The target was a bacterial DUF433 domain-containing protein.

Target sequence: MTQDKLWERISVDPNICHGKPCFKGTRVMLSIVLDSLAEGATPAEILADYPTLKSEDIQAALVYASPVSGTPLPYGA

Starting nanobody, numbered sequentially along the chain: QLQLVESGGGLVQAGGSMRLSCAASRVIHLYIMGWHRQAPGKQRELVAKIDSYGTYYADSVKGRFTISRDNTKNTVYLQMNSLKVEDTAVYYCAAETYDGLRDYWGQGTQVTVSS

The two are predicted to dock like this:
């Protein structure tokens, strides 16, 4: 997933989610998904409870937080 | 499907304390976790909630009740101090997704405060 494709799915707006990265068009912070994965939730469980999200949104969150995608913002520090 | 099981309810004298627990079958970080209560003949009301943004308390319990969570145990707690007779109700654990599209509820636990 390229950086351009990533910003199609992620927004940072001070009036939404207190300025934290959220999935575009939602009030769902990336950290909700990333922390849940780190605690053992599966992508299938996440998508079942968040039907407006796609697997590509989860991948975008992982790319956003990953050092491989450049200089990602600190996750949940 | 997320399952929620409340425990810790019972009978307590006014001025006393009680701690409710809510065990979840999945990682609770996905949800806004909360406690609601319904007194006899009254509508269910929000008591407290906890999410990634912080905590909220109804004015009637502020300063007396504390909501907390332990993500490693998938458990949410309600510490209730300085209990009053008017706190008598069935207390329900609830989980709500951040987009508001899914709600999950426990079966409830009775709390009875005697004078």
């Amino acid at each position: 997933m390229t950086q351009d494709k990533l910003w199609e799915r992620i927004s940072v707006d001070p009036n939404i989610c207190h300025g934290k990265p959220c999935f575009k068009g939602t009030r769902v912070m990336l950290s909700i998904v990333l922390d849940s994965l780190a605690e053992g939730a599966t992508p299938a469980e996440i998508l079942a409870d968040y039907p407006t999200l796609k697997s590509e949104d989860i991948q975008a969150a992982l790319v956003y937080a990953s050092p491989v995608s450049g200089t990602p913002l600190p996750y949940g520090a | 499907q997320l399952q929620l099981v409340e425990s810790g309810g019972g009978l307590v004298q006014a001025g006393g304390s009680m701690r409710l627990s809510c065990a979840a079958s999945r990682v609770i970080h996905l949800y806004i976790m909360g406690w609601h209560r319904q007194a006899p003949g009254k509508q269910r009301e929000l008591v407290a909630k906890i999410d990634s943004y912080g905590t909220y308390y109804a004015d009637s319990v502020k300063g007396r009740f504390t909501i907390s969570r332990d993500n490693t145990k998938n458990t949410v707690y309600l510490q209730m101090n300085s209990l009053k007779v008017e706190d008598t109700a069935v207390y329900y654990c609830a989980a709500e997704t951040y987009d508001g599209l899914r709600d999950y509820w426990g079966q409830g636990t009775q709390v009875t405060v005697s004078s």

Every structure and outcome described here was predicted by computation, and none was measured.

The first mutant carried L101S in CDR3, and its predicted binding was stronger than that of the starting nanobody. Serine lay against target P51 as leucine had, while nearby binder D99 gained a contact with target V28 and a hydrogen bond to target T52. The smaller side chain may have let the loop settle more closely on the target. This mutant became the current lead.

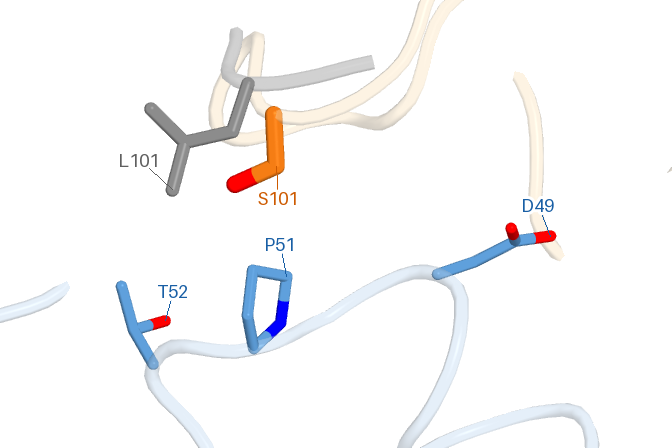
L101S beside target D49, P51 and T52, with the old side chain in gray, the new one in orange and target residues in blue. In every panel, a dashed line is a polar contact in that particular model; a bond that most other predictions lack is treated as absent in the text.

R26Y, in CDR1, was predicted to be very harmful. Arginine had touched target E45 and formed a salt bridge with D49, whereas tyrosine only grazed target S36, E39 and A41. Binder V27 also lost contact with target G40 and A41. Replacing a flexible cation with a neutral ring appeared both to remove a charge pairing and to displace the loop.

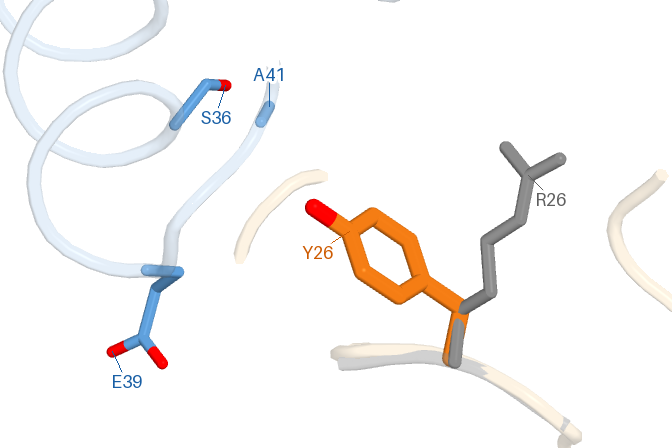
R26Y near target S36, E39 and A41, with the old binder laid onto the new pose.

With H29Y+T97F, spanning CDR1 and CDR3, predicted binding was much weaker. In the current lead, H29 rested on target I32, D35 and E39, and T97 on target D49 and Y50. The mutant could not be placed reliably on the target. Both changes added bulk, but their effects could not be separated from this pair alone.

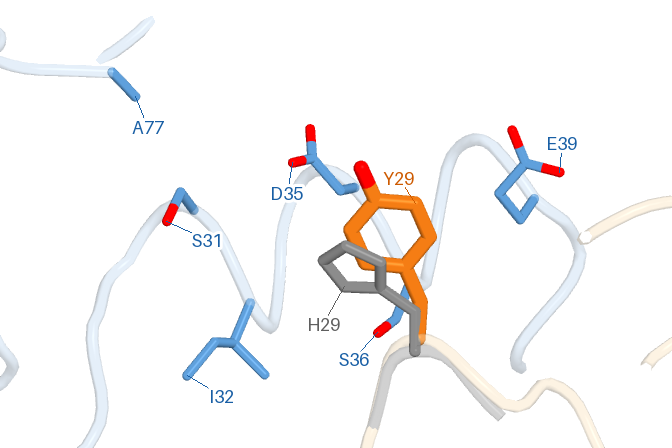
H29Y with target S31, I32, D35, S36, E39 and A77.

H29Y alone weakened predicted binding. Tyrosine kept the contacts with target D35 and E39 but exchanged I32 for S36. Binder framework residue N71 lost its hydrogen bond to target E39, and binder D99 lost target V28. The larger ring may have fitted this helix less well. Because the loss was smaller than with H29Y+T97F, T97F had probably added to the harm in that pair.

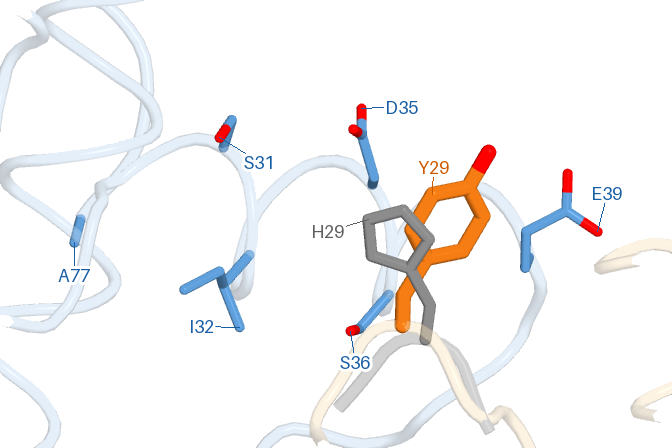
H29Y among target residues including I32, D35, S36 and E39.

V27N+Y98M was predicted to be highly harmful, and no dependable model of the complex emerged. In CDR1, V27 had nestled against target S36, E39, G40 and A41. In CDR3, Y98 had touched target I32 and made a backbone hydrogen bond to Y50. The polar amide at the first site, the missing ring at the second, or both could have been responsible.

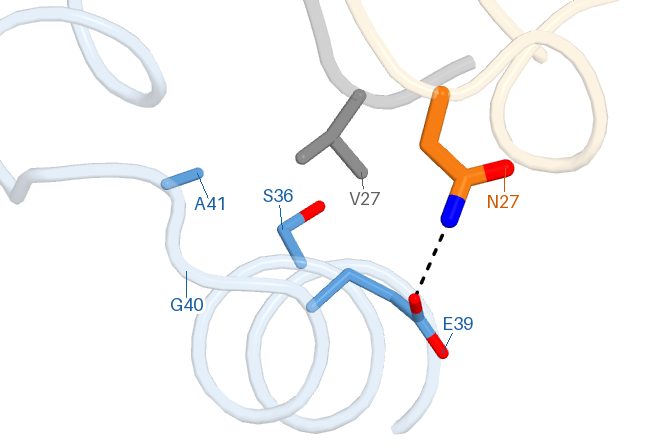
V27N with target S36, E39, G40 and A41.

For R26K+H29R, both in CDR1, predicted binding was stronger. R29 lay along target D35, S36 and E39, giving up histidine's contact with I32 but forming a salt bridge with E39. K26 only skimmed target E45 and D49, without the former salt bridge, and binder N71 lost its hydrogen bond to target E39. A long cation on this acidic helix was a plausible source of the gain, although neither change was made alone. The mutant became the current lead, now carrying R26K+H29R+L101S.

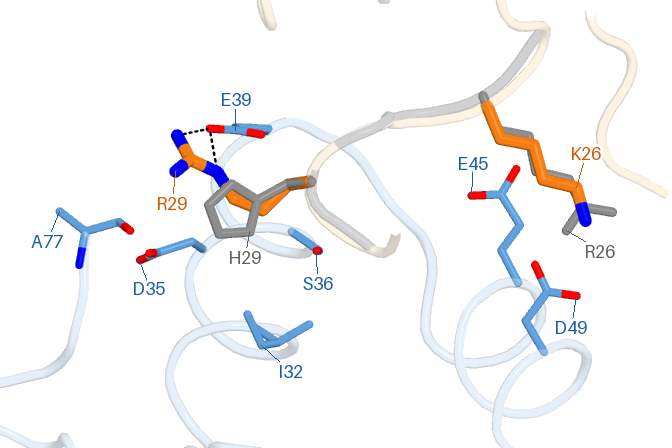
R26K+H29R with target residues including D35, S36, E39, E45 and D49.

L30V, in CDR1, made predicted binding much weaker. Leucine had lain against target S36, I46 and Y50, with a backbone hydrogen bond to Y50. The mutant's position on the target was too uncertain for new contacts to be read. Valine is also hydrophobic, but it is shorter and branches next to the backbone, so it may have been unable to reach the same patch.

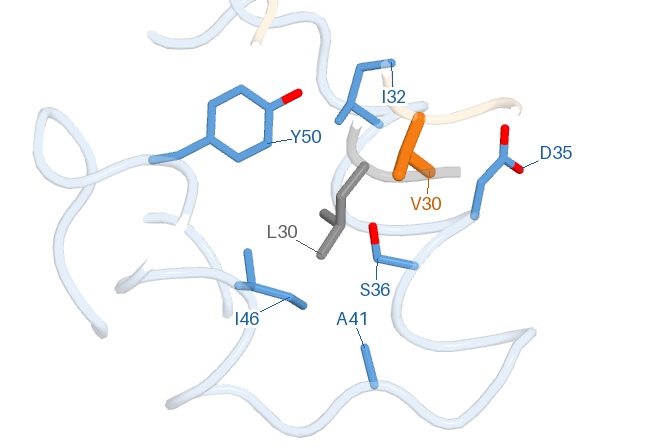
L30V with target residues including S36, A41, I46 and Y50.

The pair R29H+S52L was predicted to be harmful. Histidine hydrogen-bonded to target D35 but lacked the salt bridge with E39, and both it and binder V27 were out of contact with target S36. In CDR2, leucine leaned on target I32, which serine had hardly reached. The new contacts seemingly failed to make up for the arginine, though a cost from leucine itself could not be excluded.

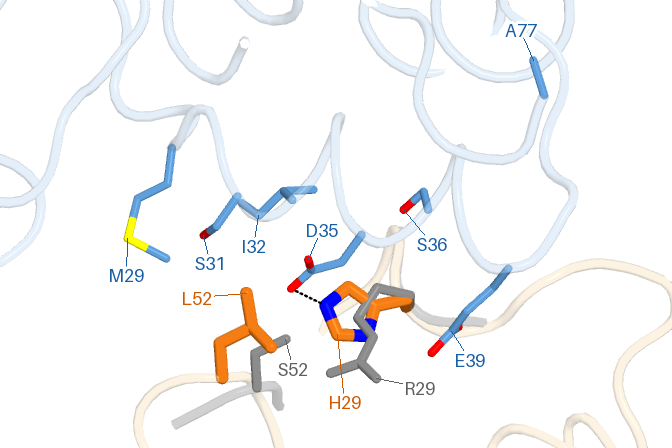
R29H+S52L with target residues including M29, I32, D35, S36 and E39.

Predicted binding was weaker with R102G in CDR3. Arginine had hydrogen-bonded to the backbone of target A48 and lain against D49 and P51, while glycine held no lasting contact. Binder S101 gained a hydrogen bond to the backbone of target D49, but binder Y104 lost its packing there. The missing side chain was the likely cause, perhaps compounded by a more flexible loop.

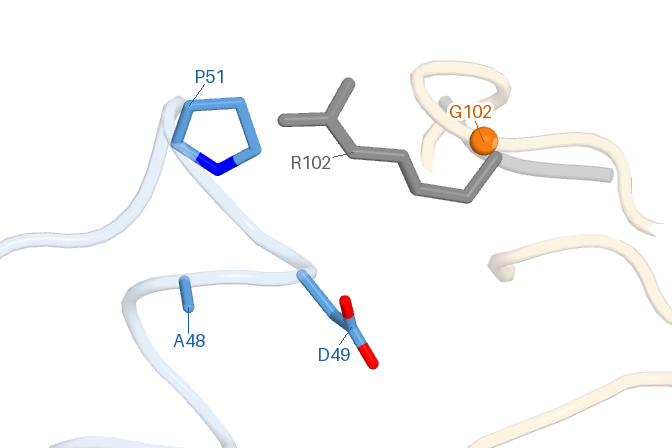
R102G beside target A48, D49 and P51.

The CDR1 mutant V27A+R29F had far weaker predicted binding. Alanine touched only target E39, and phenylalanine met D35 and E39 without a salt bridge. The disturbance extended to binder L30, which left target I46 and Y50, lost its backbone hydrogen bond and met D35 instead. Together, the changes appeared to pull the loop off its hydrophobic patch.

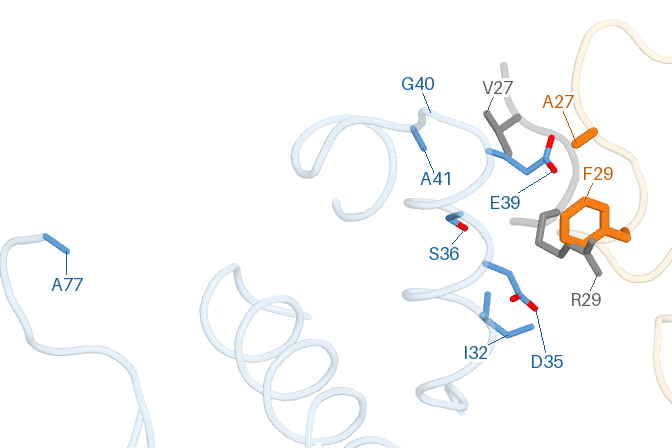
V27A+R29F with target residues including D35, S36, E39, G40 and A41.

In CDR3, Y98W+D99W was predicted to be very harmful. Y98 had contacted target I32 and hydrogen-bonded through its backbone to Y50, while D99 had touched target V28 and Y50 and hydrogen-bonded to T52. Adjacent tryptophans may have been too bulky for this surface, but the mutant had no well-defined binding mode in which to check that explanation.

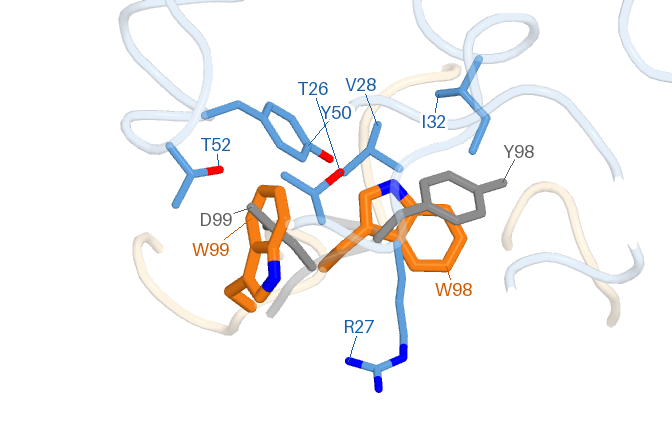
Y98W+D99W with target T26, R27, V28, I32, Y50 and T52.

V27M+Y53F greatly weakened predicted binding. Methionine retained valine's contacts with target S36, E39, G40 and A41. In CDR2, phenylalanine stayed on target M29 and also reached H18. The contacts did not explain the loss, which could not be assigned to either the longer side chain at binder position 27 or the missing hydroxyl at 53.

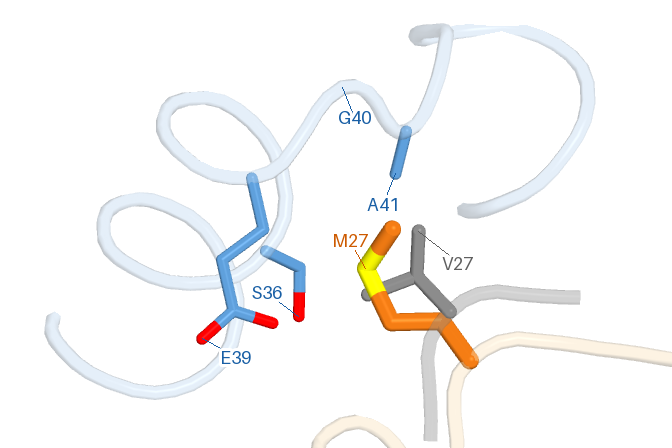
V27M with target S36, E39, G40 and A41.

Y31F+Y104F, which removed a hydroxyl from each of CDR1 and CDR3, was predicted to be harmful. Both tyrosines had hydrogen-bonded to target D49. F31 still lay against that aspartate, whereas F104 scarcely met it. Binder K26 and R102 gained salt bridges with D49, but binder V27 lost target G40 and R102 lost target P51. The result suggested that the new charge pairs could not replace well-placed hydroxyl donors.

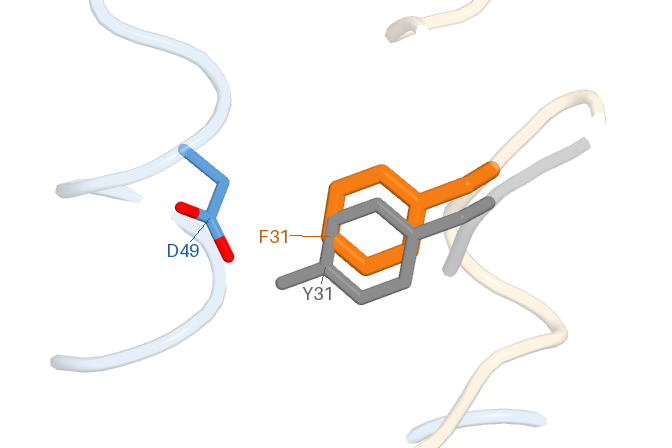
Y31F beside target D49.

With R29Y, predicted binding was much weaker than for the current lead. Tyrosine touched only target D35, losing S36 and the salt bridge with E39, and binder V27 slipped off target G40. This single change supported the view that arginine's charge and reach suited the acidic helix better than a neutral ring did.

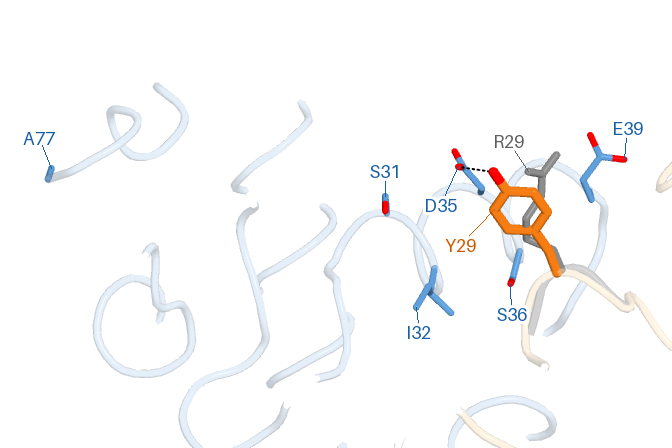
R29Y with target S31, I32, D35, S36, E39 and A77.

The CDR3 change T97N was predicted to be highly harmful. Threonine had sat against target D49 and Y50, while asparagine kept Y50 and hydrogen-bonded to the backbone of D49. Binder K26 gained a salt bridge with that aspartate, but binder Y104 no longer packed against it. The fit of the compact, branched threonine probably mattered more than the added polar bonds.

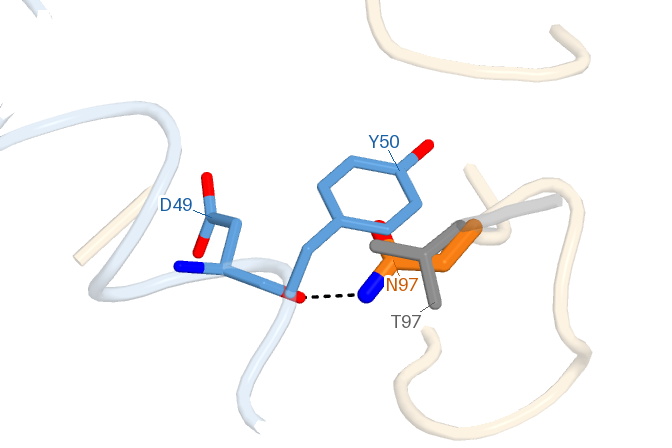
T97N beside target D49 and Y50.

R29Y+Y98F gave far weaker predicted binding. Y29 hydrogen-bonded to target E39 in place of the salt bridge and lost S36, and binder V27 again lost target G40. F98 preserved both the contact with target I32 and the backbone hydrogen bond to Y50. Since R29Y alone had caused a large loss, it could account for this one, leaving the effect of Y98F unresolved.

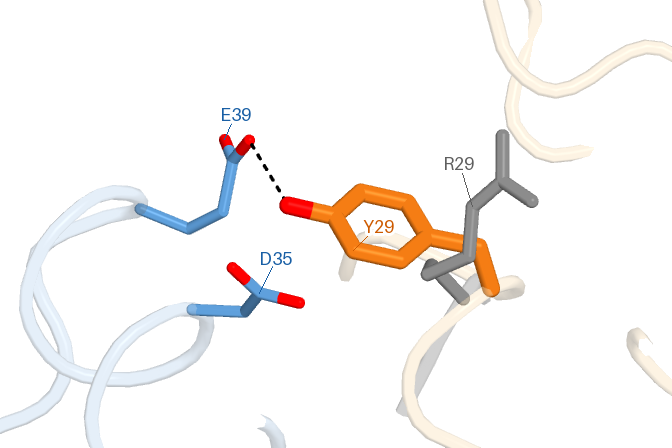
R29Y near target D35 and E39, with the old binder laid onto the new pose.

Predicted binding was much weaker for V27N+S101L. Asparagine hydrogen-bonded to target E39 but gave up valine's close fit against S36, E39, G40 and A41. The restored leucine only brushed target P51 and T52, while binder R102 and Y104 lost their packing on target P51 and D49, respectively. Both changes may have contributed, since S101L reversed an earlier gain.

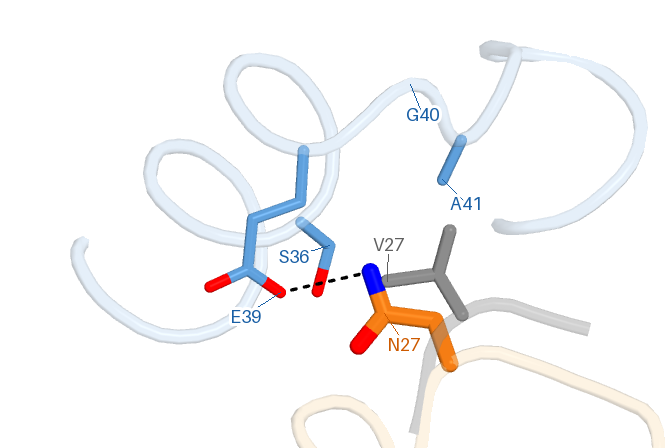
V27N beside target S36, E39, G40 and A41.

V27S was predicted to be harmful. Like asparagine, serine formed a hydrogen bond to target E39 and lost the packing that valine had made where the target helix runs into the G40–A41 loop. Made alone, this change suggested that filling that site was worth more than a polar bond to its edge.

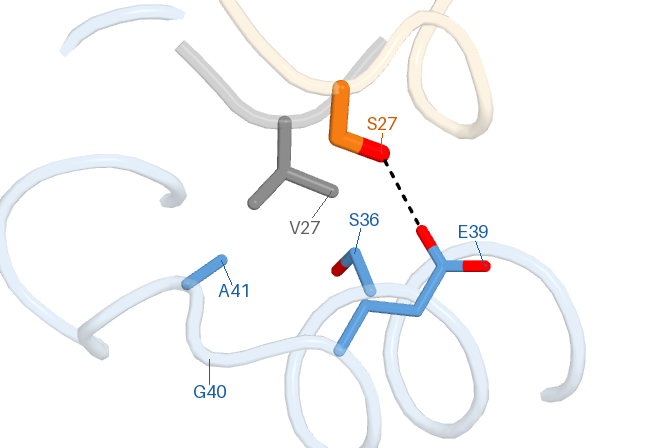
V27S with target S36, E39, G40 and A41.

The best design overall was R26K+H29R+L101S. Its predicted binding was stronger than that of the starting nanobody, and its interface was modelled with moderate confidence.

Final sequence: QLQLVESGGGLVQAGGSMRLSCAASKVIRLYIMGWHRQAPGKQRELVAKIDSYGTYYADSVKGRFTISRDNTKNTVYLQMNSLKVEDTAVYYCAAETYDGSRDYWGQGTQVTVSS

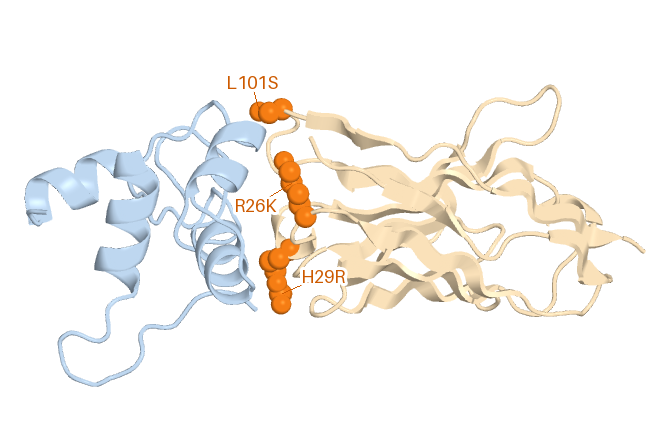
The whole final complex, with the target in pale blue, the binder in pale orange and the side chains of R26K+H29R+L101S as orange spheres.

Taken together, the predictions favored a binder that met this target's acidic residues with cations and hydrogen-bond donors while fitting closely between them. In CDR1, that meant a compact, nonpolar valine at 27 against target S36 and E39–A41, arginine at 29 paired with target E39, and leucine at 30 reaching target I46 and Y50. Lysine at binder position 26 was accommodated alongside R29. Tyrosines at 31 and 104, tested only as a pair, were preferred to phenylalanines around target D49. In CDR3, the predictions also favored threonine at 97 against target D49 and Y50, a small serine at 101 beside target P51, and arginine at 102 reaching the backbone of target A48. Binder Y53, Y98 and D99 completed the interface, but none was changed alone, so their individual requirements remained open.

The predictions argued against tyrosine at binder position 26 or 29, a small polar residue at 27, shortening L30, asparagine at 97, removing the R102 side chain, and paired tryptophans at 98 and 99. Several mutants gained a hydrogen bond or salt bridge and still had weaker predicted binding, so the predictions favored adding polar contacts only where the close fit of CDR1 and CDR3 was preserved.